Designing a minibinder against a DUF1735 domain-containing protein

The site on this DUF1735 domain-containing protein from Sphingobacteriaceae posed a problem of mixed chemistry. It consisted mostly of loops, with aromatic and aliphatic side chains lying among acidic, basic and polar ones. A binder had to cover the greasy parts without leaving charges or backbone groups buried and unpaired. All structures and outcomes described here were computed, and none was checked by experiment.

The target sequence was: MKKIIIYICLLLPVVAFQSCKKEISPGDNYDFSNSLPPYINIRTTPLTVKQGATATFAFTMRTAFQQPVTVVYSVSGAVTLANQTATIPKDVVTANGSFVVPANTIVAPATTATATVTLVSASLPDGTKLTIGQNNVAANQKFTLNITL

The starting minibinder, 94 residues long, was: QKEKVKKIRFWFIKPGPGEEEILPPKEVDVSDIDKFPPEQRKELEKAIEEGKPVELPPPKNPEEQKKLAELLKEDPSLFKGLKGISALPIIEDN

Each variant was built on the current lead, meaning the best design up to that point, and was compared with it. Mutations always refer to the binder.

The first variant was E19R/K83Q/D93R. Binder loop residue E19 had packed against target R43, strand residue K83 had grazed target D31, F32, N34, S35 and R62, and loop residue D93 had lain at the edge of target K90. Predicted binding was much weaker, and the lead stayed unchanged. The model found no convincing placement for the variant. Two acids near basic target residues had become arginines, so repulsion was a plausible cause, although no single mutation could be blamed.

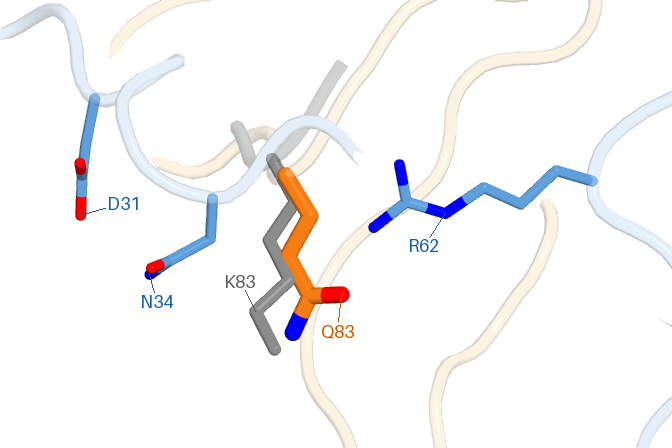
K83Q laid onto the earlier design's pose near target D31, N34 and R62, with the old side chain in gray, the new one in orange and target residues in blue. Each close-up shows one of several predicted models, with close polar atoms joined by dashes; only those that persist from model to model count as bonds in the text.

E55K reversed the charge of a binder loop residue that had packed on target S35 and formed a salt bridge with target R62. Predicted affinity fell sharply, and the mutation was dropped. No reliable pose emerged. The lysine presumably replaced attraction to the arginine with repulsion.

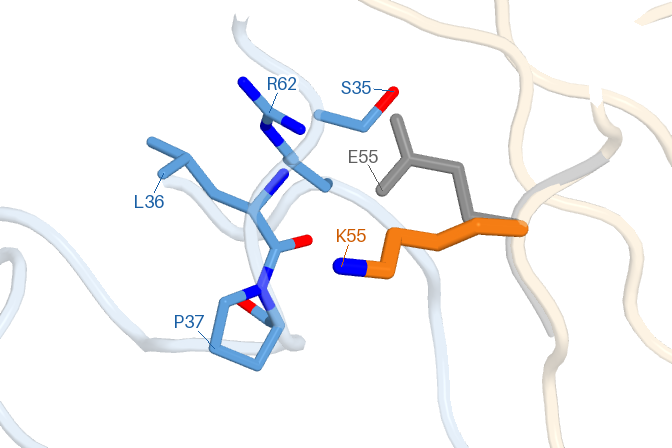
E55K laid onto the earlier design's pose, with target S35, L36, P37 and R62.

K80R altered a binder loop lysine that had only brushed target N29. It was predicted to be harmless but brought no gain, so it was not kept. The arginine made glancing contact with target I24, and binder E55 stopped packing on target S35. Exchanging one long cation for another at the fringe of the interface probably changed too little to matter.

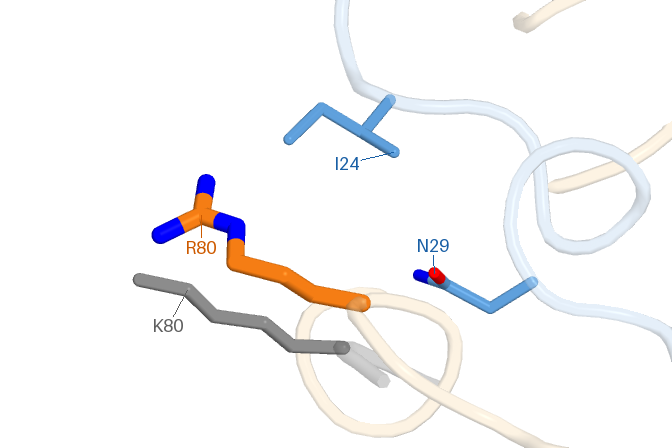
K80R with target I24 and N29.

K83Y put an aromatic ring in place of the binder strand lysine that had skimmed target D31, F32, N34, S35 and R62. Predicted binding was about the same, and the starting design remained the lead. The tyrosine packed on target N34. Binder E20 gained packing on target R62 and binder I22 shifted from target V93 to M61, while binder G18 lost its backbone hydrogen bond to target T44 and binder E19 came away from target R43. Gains and losses seemed to cancel.

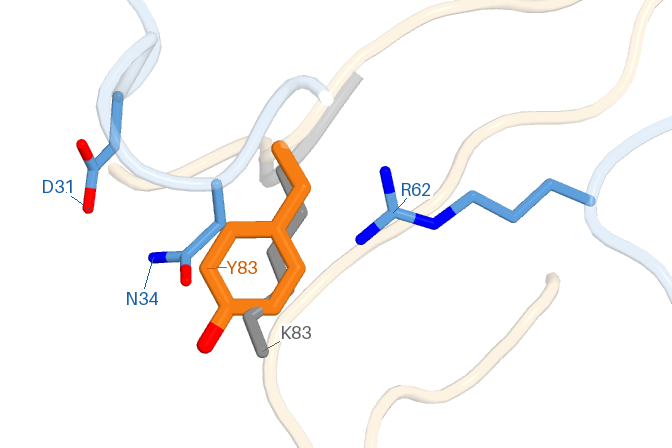
K83Y with target D31, N34 and R62.

E20L replaced a binder loop glutamate that had hydrogen-bonded to target Y39 and formed a salt bridge with target R62. By the model, this variant was far less likely to bind, and it was set aside. It had no dependable pose. Leucine is roughly the size of glutamate but can make neither interaction, which suggested that filling the space was not enough.

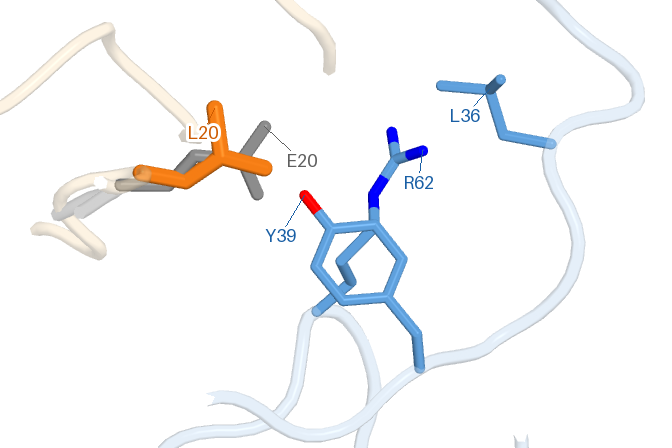
E20L with target L36, Y39 and R62.

N61F/G84D/I90H changed three lightly engaged binder residues. N61, in a loop, had grazed target Y30, while on the third strand G84 had grazed target F32 and I90 had grazed target Q66 and D91. The combination was predicted to be very harmful and was discarded. The complex could not be modelled with confidence. An aspartate beside the target's phenylalanine may have been costly, or the binder's fold may have suffered, but the three effects could not be separated.

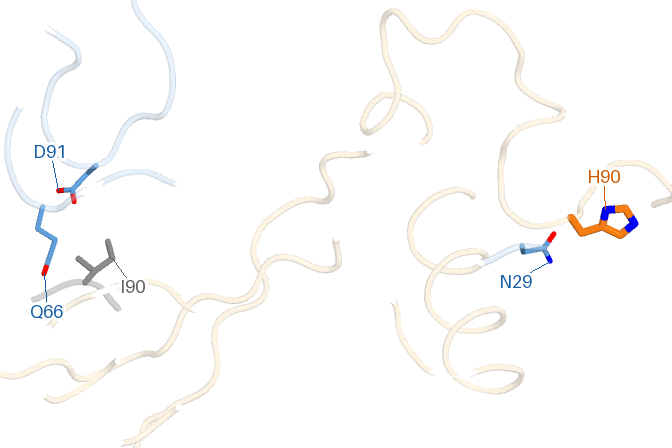
I90H laid onto the earlier design's pose, with target N29, Q66 and D91.

P89L removed a proline from the binder's third strand, where it had made only marginal contact with target Q66. Predicted affinity fell steeply, so the proline stayed. No credible pose was found, and so faint a contact did not explain the result. Because proline restricts the backbone, it may have held its neighbors, binder L88 and I91, in position against the target.

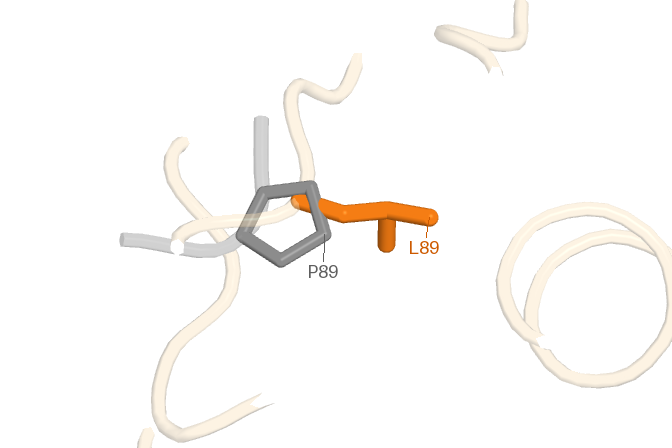
P89L, with no target residue close enough to be drawn.

E20R placed a positive charge where the binder's glutamate had paired with target Y39 and R62. It was predicted to impair binding severely and was not adopted. Again the model could not settle on a pose. As with leucine, the carboxylate was gone, and this time a like charge probably faced the target's arginine as well.

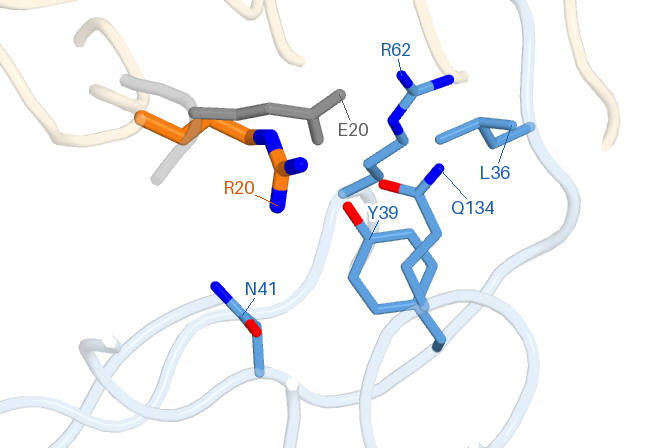
E20R laid onto the earlier design's pose, with target L36, Y39, N41, R62 and Q134.

Q65D changed a glutamine in the binder's third helix that had both hydrogen-bonded to and packed on target Y30. Predicted binding was stronger, and this variant became the current lead. The aspartate hydrogen-bonded to and packed on target S25 instead, and binder I90 gained packing on target Q66. A short carboxylate is a good acceptor for a serine hydroxyl, and the change of partner suggested that this stretch of the target had settled differently against the binder.

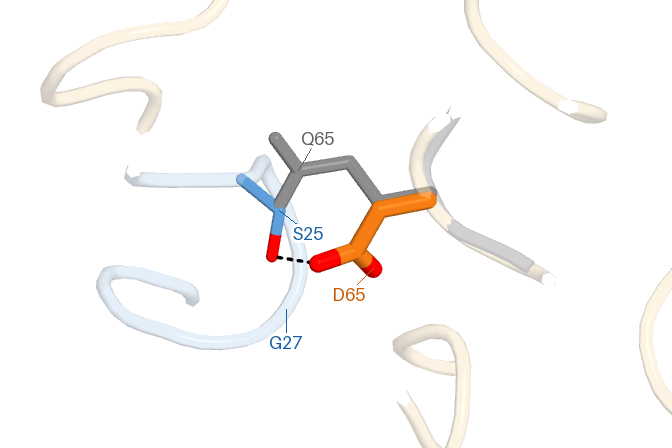
Q65D with target S25 and G27, the old binder laid onto the new pose.

S86T added a methyl group to a binder strand serine that, in the current lead, had hydrogen-bonded to the backbone of target R62 and packed on that residue. Predicted affinity rose, and the mutation was carried forward with Q65D. Threonine kept both contacts and also packed on target T63. Elsewhere, binder R9 traded a salt bridge with target D91 for a hydrogen bond to its backbone, and binder D65 gained a hydrogen bond and packing with target N29. Binder W11 lost packing on target T63, as did binder I90 on target Q66. The likely benefit was extra nonpolar contact with the hydroxyl preserved, perhaps helped by threonine's preference for strands.

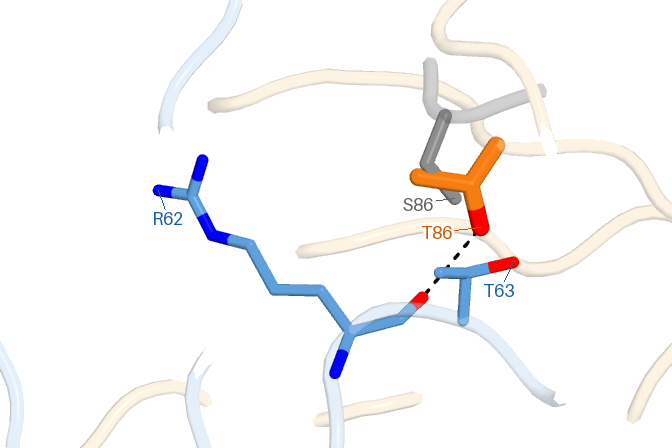
S86T with target R62 and T63.

G18D/K80I/G84A came next. In the current lead, binder loop residue G18 and strand residue G84 had no stable target contact, while K80 shared a backbone-to-backbone hydrogen bond with target N29. The set was predicted to be helpful, and all three mutations entered the lead. Binder D18 packed on target T45, I80 only brushed target N29, and A84 just reached target R62, while binder D65 stopped packing on target N29. Replacing two glycines may have stiffened the binder, and the added acid may have suited the region around target R43. The credit, however, belonged to the set as a whole.

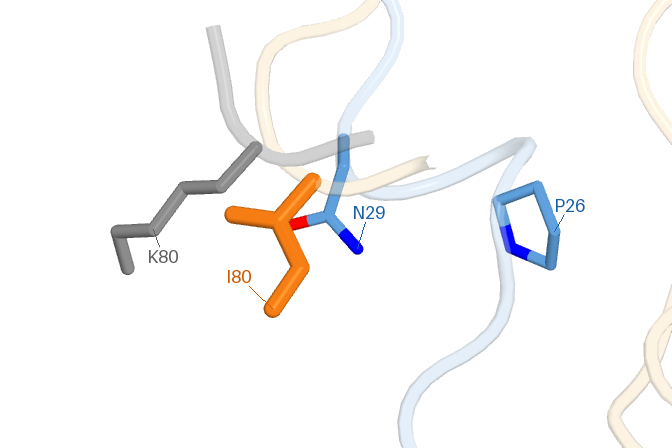
K80I with target P26 and N29.

I13L/I22K/P53T altered three nonpolar contacts. Binder I13, on the first strand, had packed on target R62, loop residue I22 on target V93, and loop residue P53 on target T63 and F65. The model made this variant much less likely to bind, and the lead was retained. No trustworthy pose remained. Putting charged and polar groups against valine and phenylalanine could have spoiled the packing, though the share of each mutation was unknown.

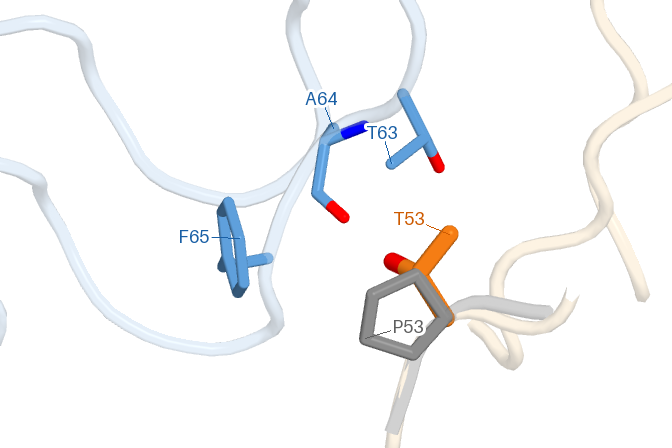
P53T laid onto the earlier design's pose, with target T63, A64 and F65.

G51P replaced a binder loop glycine that had made slight contact with target Q66. Predicted binding was far weaker, and the glycine was kept. The variant could not be placed reliably, and the old contact offered little explanation. Glycine can adopt backbone angles that proline cannot, so the loop carrying binder P53 may have been distorted.

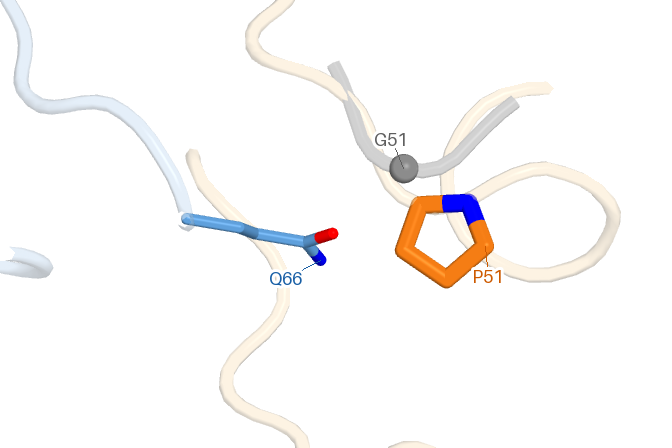
G51P laid onto the earlier design's pose, with target Q66.

E20Q swapped acid for amide at the binder position that, in the current lead, formed a salt bridge with target R62. It was predicted to impair binding, though less drastically than leucine or arginine had in the starting design, and it was not kept. The glutamine hydrogen-bonded to target Y39 and R62 and packed on Y39. Binder D18 gave up packing on target T45 for packing on R43 and hydrogen bonds to the target backbone at T44 and T45. Taken together, the mutations at position 20 implied that hydrogen bonding could preserve a pose but could not make up for the negative charge.

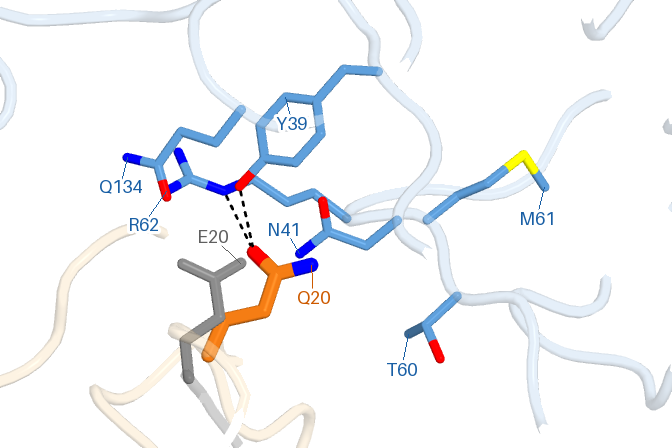
E20Q with target Y39, N41, T60, M61, R62 and Q134.

D93G removed the side chain of an aspartate near the binder's C terminus, which by now formed a salt bridge with target K90. Predicted affinity fell, and the lead held. Glycine made no lasting target contact, so the lost ion pair was the simplest explanation. This was also consistent with the earlier result for the variant containing D93R.

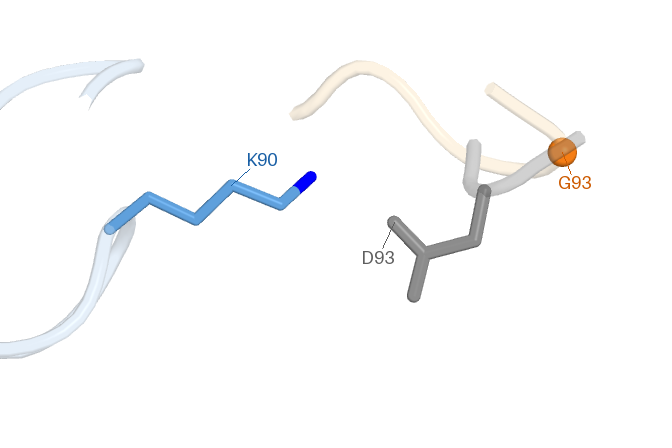
D93G with target K90.

R9F replaced an arginine on the binder's first strand that had hydrogen-bonded to the backbone of target D91. The mutation was predicted to be highly harmful and was rejected. The model gave no convincing complex. A phenyl ring cannot donate that hydrogen bond, and it probably made a poor neighbor for the target's aspartate.

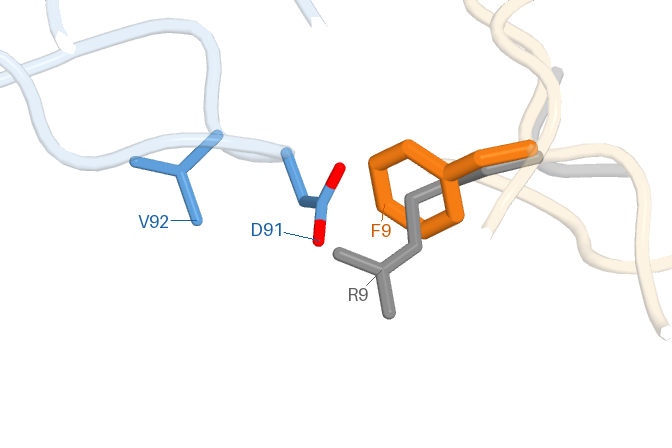
R9F laid onto the earlier design's pose, with target D91 and V92.

The best design overall carried G18D/Q65D/K80I/G84A/S86T. Its predicted binding was much stronger than that of the starting design, and its interface was modelled with confidence.

Its sequence was: QKEKVKKIRFWFIKPGPDEEEILPPKEVDVSDIDKFPPEQRKELEKAIEEGKPVELPPPKNPEEDKKLAELLKEDPSLFIGLKAITALPIIEDN

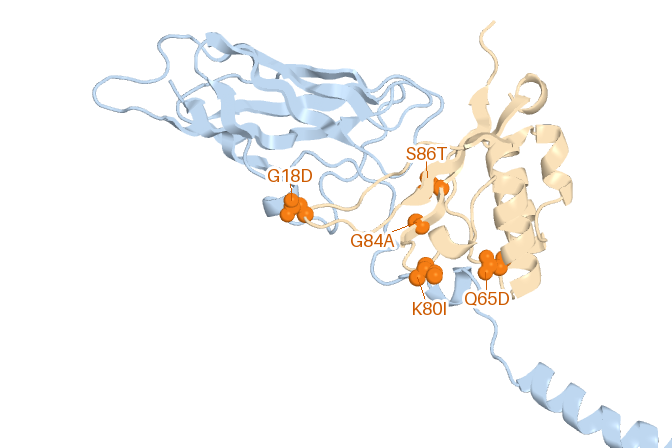
The whole final complex, with the target in pale blue, the binder in pale orange and the side chains that differ from the start as orange spheres.

For this target, the predictions favored a binder organized around target R62, with a glutamate at binder position 20 to pair with its charge and a threonine at 86 to bond to its backbone and pack on target T63. They also favored arginine at binder 9 for the backbone of target D91, and aspartate at 93 for target K90. Glutamate was preferred to lysine at binder 55, where it ended up hydrogen-bonded to target S35. Aspartate was preferred to glutamine at 65, although it was not among the steady contacts of the final model.

Nonpolar side chains carried much of the remaining modelled interface, though most were never varied alone. Binder W11, I13, I22, P53 and L88 covered target R62 to Q66, D91 and V93, while binder P58, P59, L82 and I85 gathered around target Y30. The predictions argued against removing the acid at binder 20 or 93, putting a cation at 20 or 55, or placing a phenyl ring at 9. They also warned against proline at binder 51 and leucine at 89, where the original glycine and proline hardly touched the target but may have shaped the backbone that presented its neighbors.